# A Nanobody on a Bacterial PIN Domain: Reading an Interface One Mutation at a Time

## The starting pose

The target is a PIN domain-containing protein from bacteria; PIN domains are typically nucleases. The binder is a nanobody, a single antibody domain that reaches its target mainly through three loops, CDR1, CDR2 and CDR3. Everything here, structures and outcomes alike, is computed; nothing has been measured in the laboratory. Residues are numbered sequentially along each chain.

Target sequence: MIAVDTNIIVRLLTNDDVSQARRAAEIIRNNEVFVTKTVLLETEWVLRYAYRIDRNTLADSVKRFLSLSNVHAEDPGSVTKAISWHESGLDFADALHLASANRAEKFVTFDRDMVKKSKEITDRYIPEVVEA

Starting nanobody sequence: QVQLQESGGGLVQAGGSLRLSCAASGTINSLPTMGWYRQAPGKEREFVAAISGFGRTDYADSVKGRFTISRDNAKNTVYLQMNSLKPEDTAVYYCAVAYFAFVGPEDVDYWGQGTQVTVSS

In the starting pose, CDR1 and CDR2 lie over the target's T14, N15, D16, I53 and T57. L31 and F54 supply greasy contacts, T33 hydrogen-bonds to the target's N15, and D58 pairs its negative charge with the target's R22. CDR3 covers the rest. F100 sits among the target's L12, L13, F65 and L68, A101 shares a backbone hydrogen bond with the target's L12, and E106 and D107 form salt bridges with the target's R29. This design is the first template.

## CDR1 and CDR2 over the target's N15, I53 and R22

The first mutation is S52G, in CDR2. S52 is a small polar residue resting against the target's N15. The mutation is predicted to diminish binding, and the template stays as it was. The model no longer places this region with confidence. Glycine has no side chain to offer N15, which may be the cause.

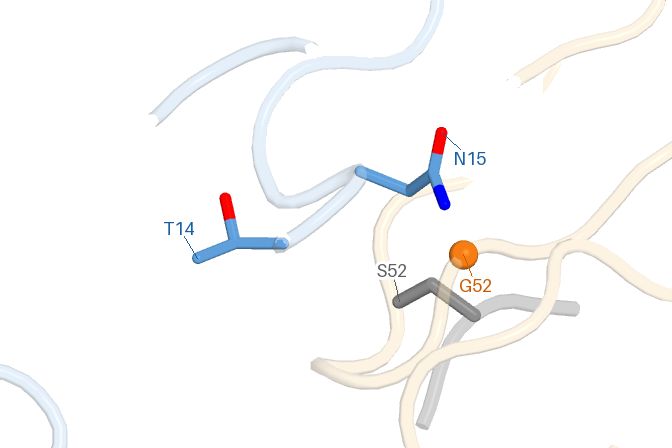
S52G in CDR2, with the old side chain in gray, the new one in orange and the target's T14 and N15 in blue. In every panel, a dashed line is a polar contact in that particular model; the text counts only contacts that most of the models share.

The next design joins L31K in CDR1 to F54Y in CDR2. L31 packs on the target's I53 and T57, and F54 on its T14, Y51 and I53. The pair falls far behind the template in the prediction and is dropped. Neither new side chain settles into a reliable position. Lysine's charge probably suits this greasy patch poorly, but the two changes cannot be separated.

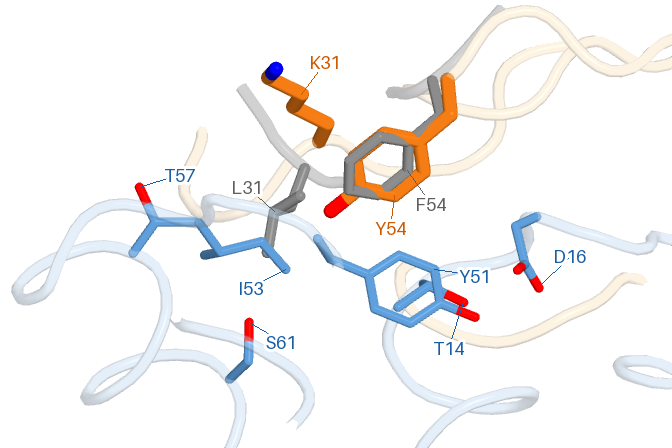
L31K and F54Y beside the target's T14, D16, Y51, I53, T57 and S61.

D58Q follows, again in CDR2. D58 packs on the target's V18 and forms a salt bridge with its R22. Predicted affinity falls sharply, so D58 remains. Glutamine is polar but uncharged, so it cannot replace the salt bridge; that loss is a likely reason, although the variant's own pose is too uncertain to show it.

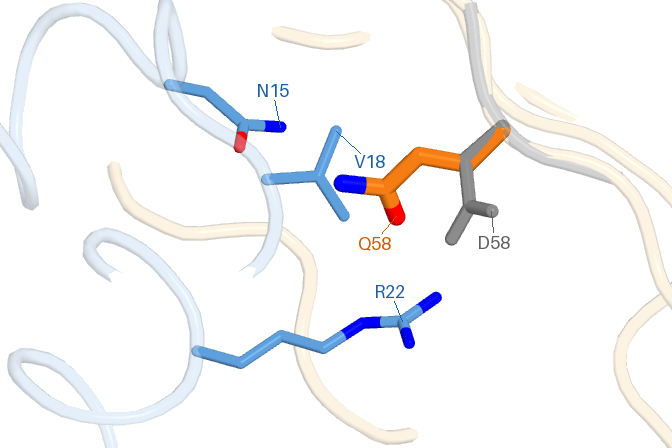
D58Q laid onto the earlier design's pose, near the target's N15, V18 and R22.

## CDR3 at the target's R64

Y99 in CDR3 packs on the target's R64. Y99F removes only the hydroxyl group and keeps the aromatic ring. The prediction barely distinguishes this design from the template, which is retained. F99 still packs on R64, while L31 loses its contact with the target's I53. The ring, rather than the hydroxyl, seems to do the work here.

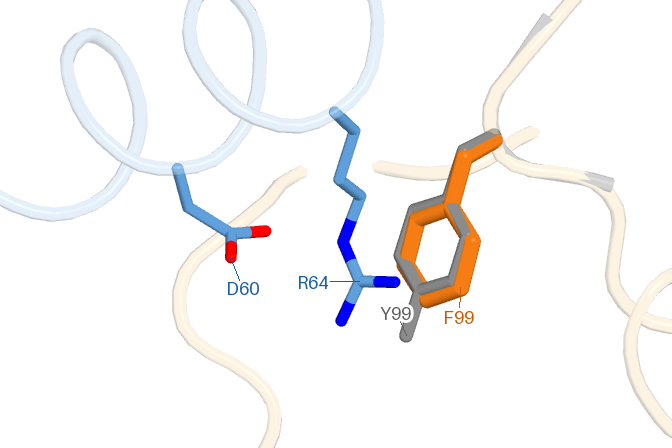
Y99F against the target's R64, with D60 nearby.

Another design pairs Y99N with Y110I. Y99 has the same R64 contact as before, whereas Y110 only just reaches that residue. The modelled interface deteriorates badly, and neither mutation is kept. No dependable contacts can be read for either new residue. Asparagine lacks an aromatic ring to lay against R64, a plausible part of the loss, but Y110I may contribute too.

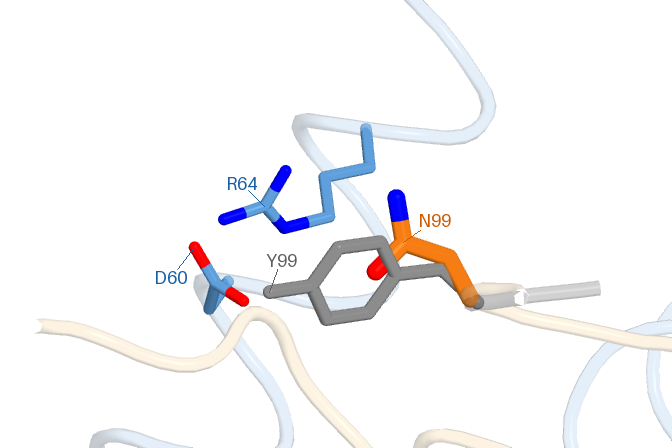
Y99N laid onto the earlier design's pose, near the target's D60 and R64.

## CDR2 beside the target's D16

R56G strips a long, charged side chain from CDR2. R56 packs on the target's D16 and hydrogen-bonds to that residue's backbone. The mutation is predicted to boost binding, and G56 enters the template. The contacts do not explain why: G56 makes only marginal contact with the target's N15 and D16, and the salt bridge from E106 to the target's R29 disappears as well.

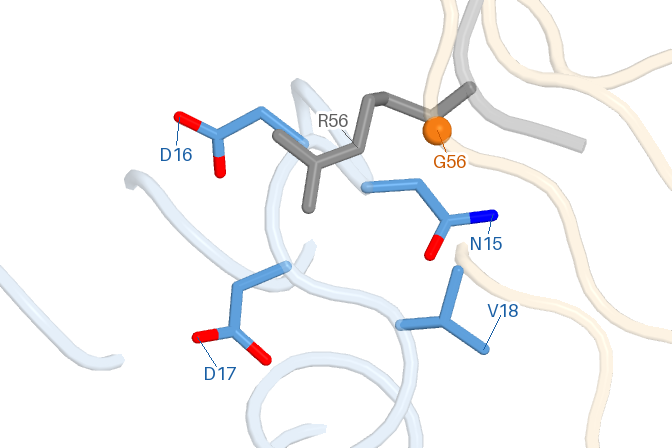
R56G beside the target's N15, D16, D17 and V18.

With G56 in place, position 52 changes again, this time through S52A. S52 now packs on the target's N15 and hydrogen-bonds to its backbone. The design is predicted to bind far more weakly, and S52 stays. Alanine is close to serine in size but has no hydroxyl, so the lost hydrogen bond is a reasonable suspect. The variant's pose is too unsure to confirm it.

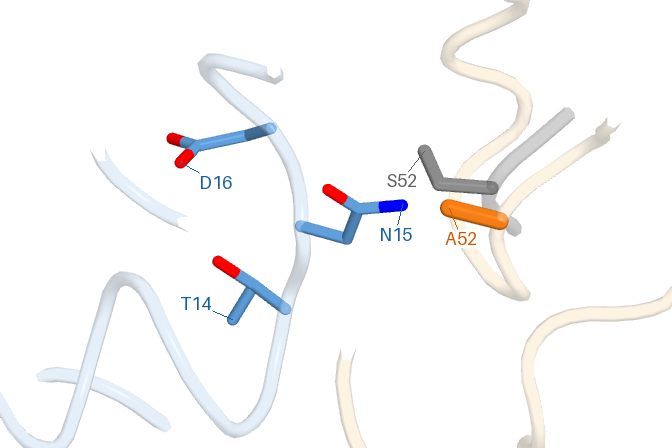
S52A near the target's T14, N15 and D16.

## CDR3 across the target's R22 and R64

A101G alters a tight spot in CDR3. A101 packs on the target's N15 and A21, and its backbone hydrogen-bonds with that of the target's L12. The design comes out behind in the prediction, and A101 is retained. Its contacts cannot be modelled reliably. Glycine removes the small methyl group that packs here and makes the loop more flexible; either could matter.

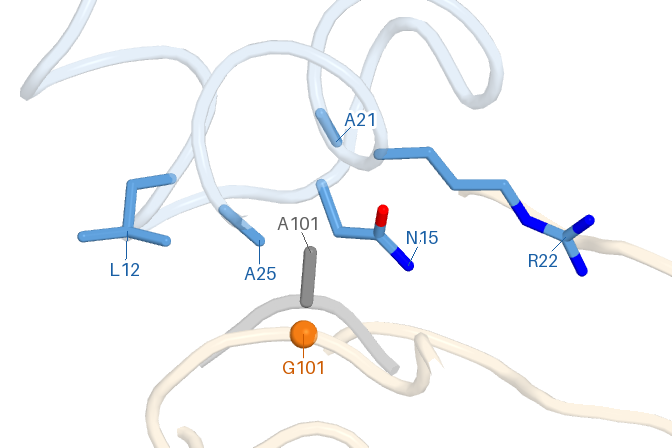
A101G near the target's L12, N15, A21, R22 and A25.

One position along, F102R replaces an aromatic residue that scarcely meets the target's R22. The modelled interface improves, and R102 joins G56 in the template. R102 itself touches the target no more than F102 did. The gains lie elsewhere: V103 now packs on the target's A25, and E106 regains its packing and salt bridge with R29. How the mutation leads to them is not clear from the contacts.

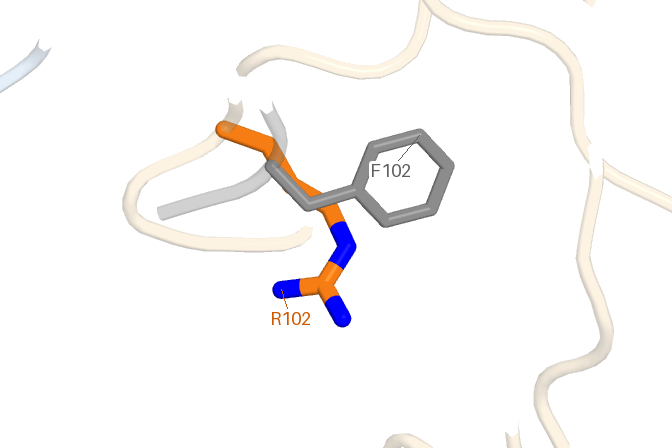
F102R in CDR3, where no target residue is close enough to be drawn.

The next design combines F54A in CDR2 with Y99R in CDR3. F54 packs on the target's T14, Y51 and I53, and Y99 on its R64. Predicted affinity drops steeply, and the template stands. Neither replacement has a trustworthy pose. Y99R sets one positive charge near another, a likely handicap, but F54A also gives up a large greasy surface, and the pair does not show which matters more.

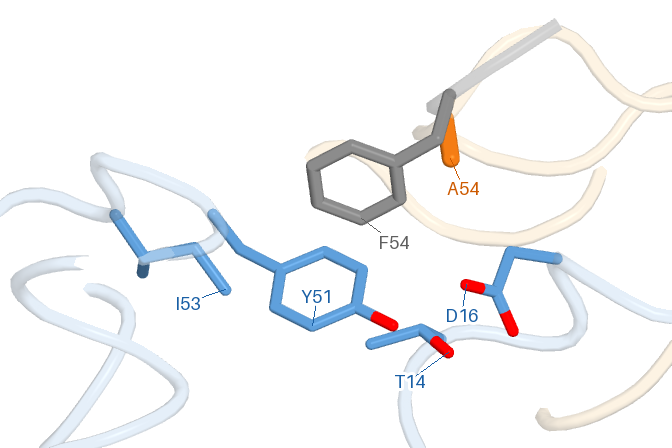
F54A laid onto the earlier design's pose, near the target's T14, D16, Y51 and I53.

Y99F now returns on the updated template, where Y99 still packs on the target's R64. It again comes out level in the prediction, and Y99 is kept. F99 holds the same R64 contact, consistent with the ring being the part that counts.

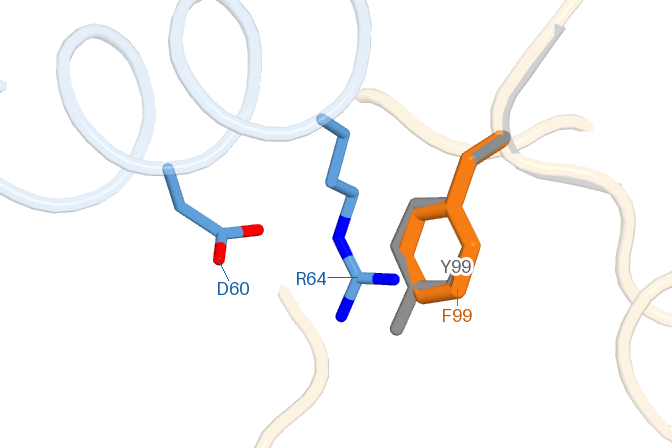
Y99F on the updated template, with the target's D60 and R64.

Y99L tests the same contact with a side chain that is greasy but not aromatic. This design is predicted to bind much more weakly than the template, which does not change. L99 has no confident placement against R64. Since phenylalanine holds level and leucine does not, hydrophobicity alone appears insufficient; a flat aromatic ring can stack on arginine in a way leucine cannot.

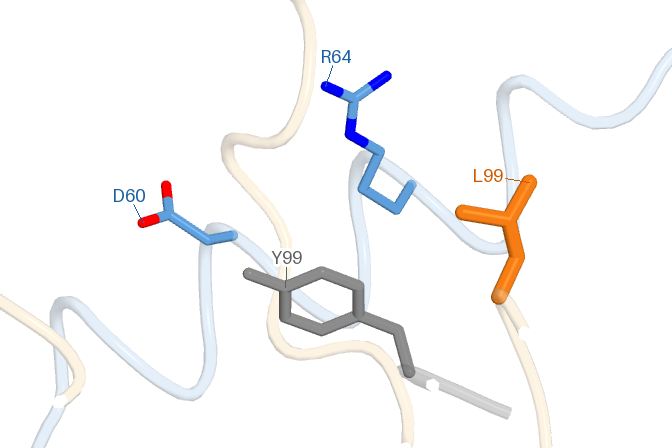
Y99L near the target's D60 and R64.

D58N and R102L come together next. D58 packs on the target's V18 and bridges to its R22, while R102 lies at the margin of R22. The design ranks far behind the template, and both mutations are discarded. The model gives no firm contacts for either. Asparagine, like glutamine, lacks the negative charge that pairs with R22, though R102L may share in the loss.

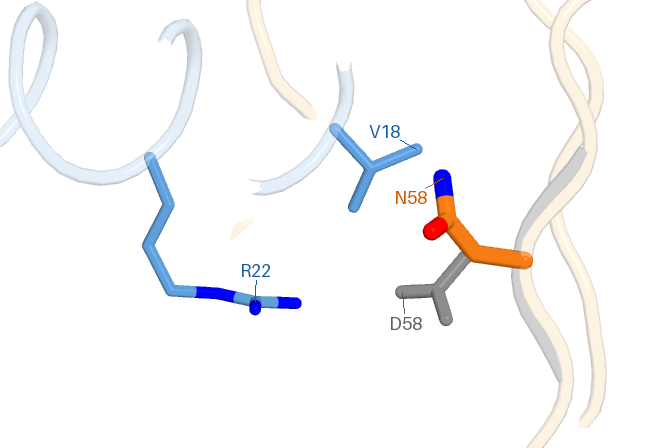
D58N laid onto the earlier design's pose, near the target's V18 and R22.

F54V is then combined with Y99F. F54 spans the target's T14, Y51 and I53, and Y99 rests on its R64. The pair comes out ahead in the prediction, and both mutations are carried forward. V54 packs on the target's D16 instead, while F99 keeps the R64 contact. Because Y99F alone leaves this same template level, the gain probably depends on F54V; a smaller greasy side chain may fit better here.

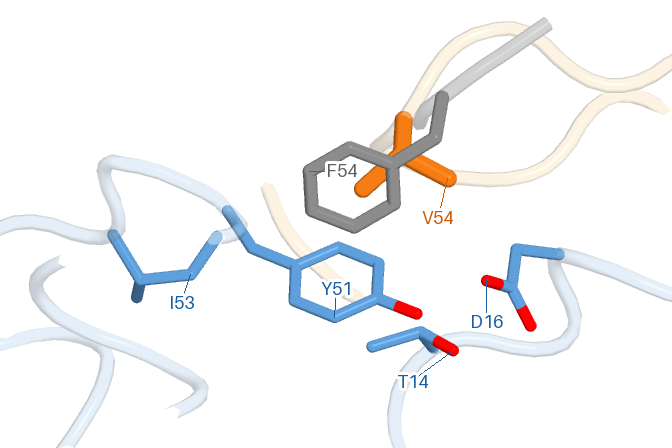
F54V near the target's T14, D16, Y51 and I53.

## L31 and F100 on the target's greasy surface

L31R in CDR1 is paired with F100W in CDR3. L31 packs on the target's L13, T14 and T57, and F100 on its L12, L13, R64, F65 and L68. The modelled interface deteriorates severely, and the template is unchanged. Neither new residue is placed with any certainty. Arginine brings charge to a largely greasy contact and tryptophan adds bulk, but their effects cannot be told apart.

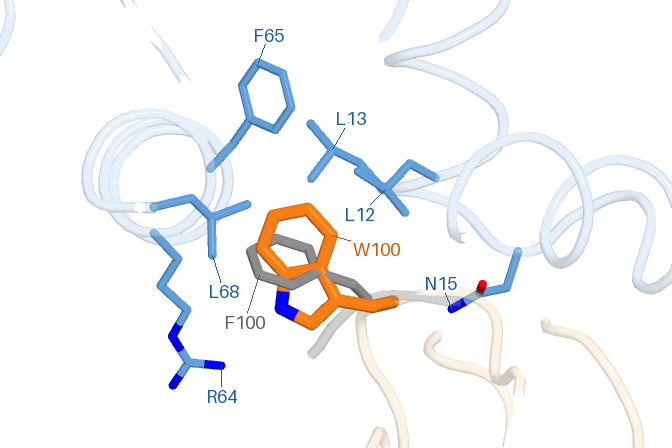
F100W near the target's L12, L13, N15, R64, F65 and L68.

L31A changes that CDR1 position alone, shortening the side chain that packs on the target's L13, T14 and T57. It is predicted to weaken binding greatly, so L31 stays. Alanine is still hydrophobic, which suggests that leucine's size matters, although the variant's contacts are not resolved.

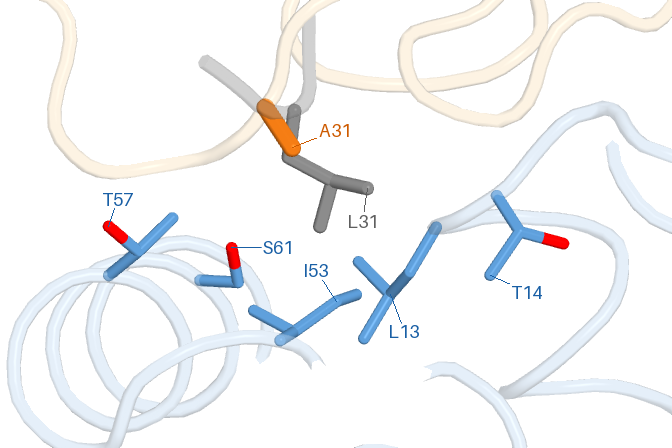
L31A near the target's L13, T14, I53, T57 and S61.

## CDR1 and CDR2 together at the target's D16 and T57

P32A in CDR1 comes with G56V in CDR2. Neither P32 nor G56 has a lasting contact with the target. The design is predicted to bind more tightly, and A32 and V56 enter the template. V56 packs on the target's D16, while A32 still touches nothing steadily. Nearby, N29 gains a hydrogen bond to the target's S61 and S30 one to its T57, though L31 lets go of L13. These added contacts may explain the gain, which cannot be assigned to either mutation.

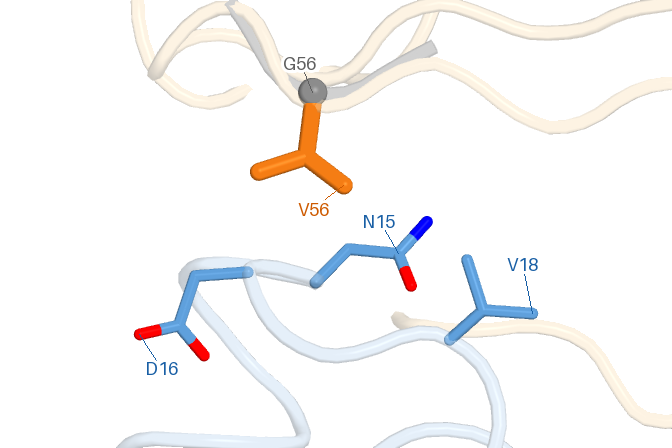
G56V near the target's N15, D16 and V18.

L31R appears again, now with V54S. L31 packs on the target's T14, I53 and T57, and V54 on its D16. Predicted affinity falls heavily, and both mutations are rejected. Neither residue has a reliable pose. Both replace a greasy side chain with a polar or charged one, a probable weakness, but their shares remain unknown.

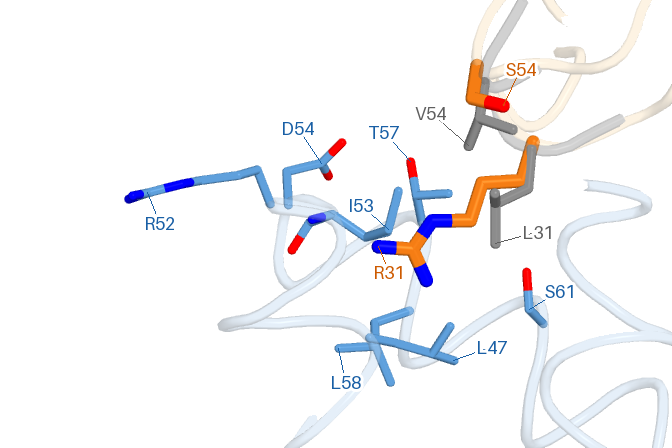
L31R and V54S laid onto the earlier design's pose, near the target's L47, R52, I53, D54, T57, L58 and S61.

The best design overall is therefore the template carrying P32A, F54V, R56V, Y99F and F102R. It is predicted to bind far more tightly than the starting nanobody.

Best design sequence: QVQLQESGGGLVQAGGSLRLSCAASGTINSLATMGWYRQAPGKEREFVAAISGVGVTDYADSVKGRFTISRDNAKNTVYLQMNSLKPEDTAVYYCAVAFFARVGPEDVDYWGQGTQVTVSS

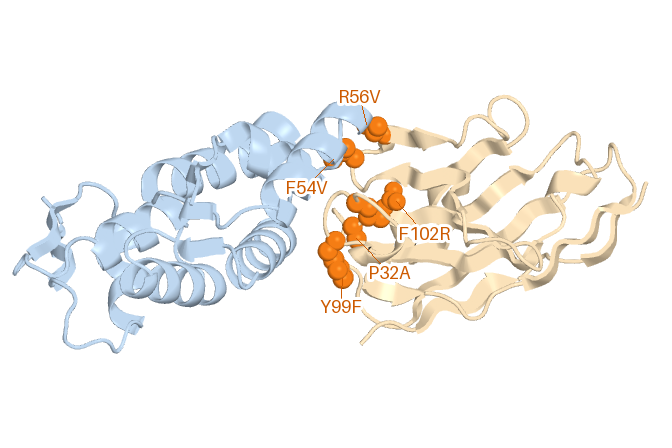
The whole complex, with the target in pale blue, the binder in pale orange and the side chains that differ from the start as orange spheres.

## What this target wants from a binder

The predictions favor a binder that keeps leucine at position 31, against the target's T14, I53 and T57. Alanine alone is costly there, and lysine and arginine appear only in losing pairs. Position 52 favors serine, whose small polar side chain meets the target's N15; both glycine and alanine fare worse. Position 58 favors aspartate near the target's V18 and R22. Its charge is the likely reason, though the best design's modelled contacts show only the V18 packing.

In CDR3, position 99 needs an aromatic ring for the target's R64: tyrosine and phenylalanine are nearly interchangeable, while leucine is poor. Alanine suits position 101 better than glycine. F100 makes broad greasy contacts worth preserving, though its only replacement was tested alongside L31R. E106 and D107, never varied, offer negative charges to the target's R29.

Elsewhere there is room to change. Valine at positions 54 and 56 packs on the target's D16 in the best design, and arginine at 102 is favored over phenylalanine without a clear contact to explain it. What to avoid, on these predictions, is trimming L31, removing the hydroxyl of S52, or giving up the ring at position 99.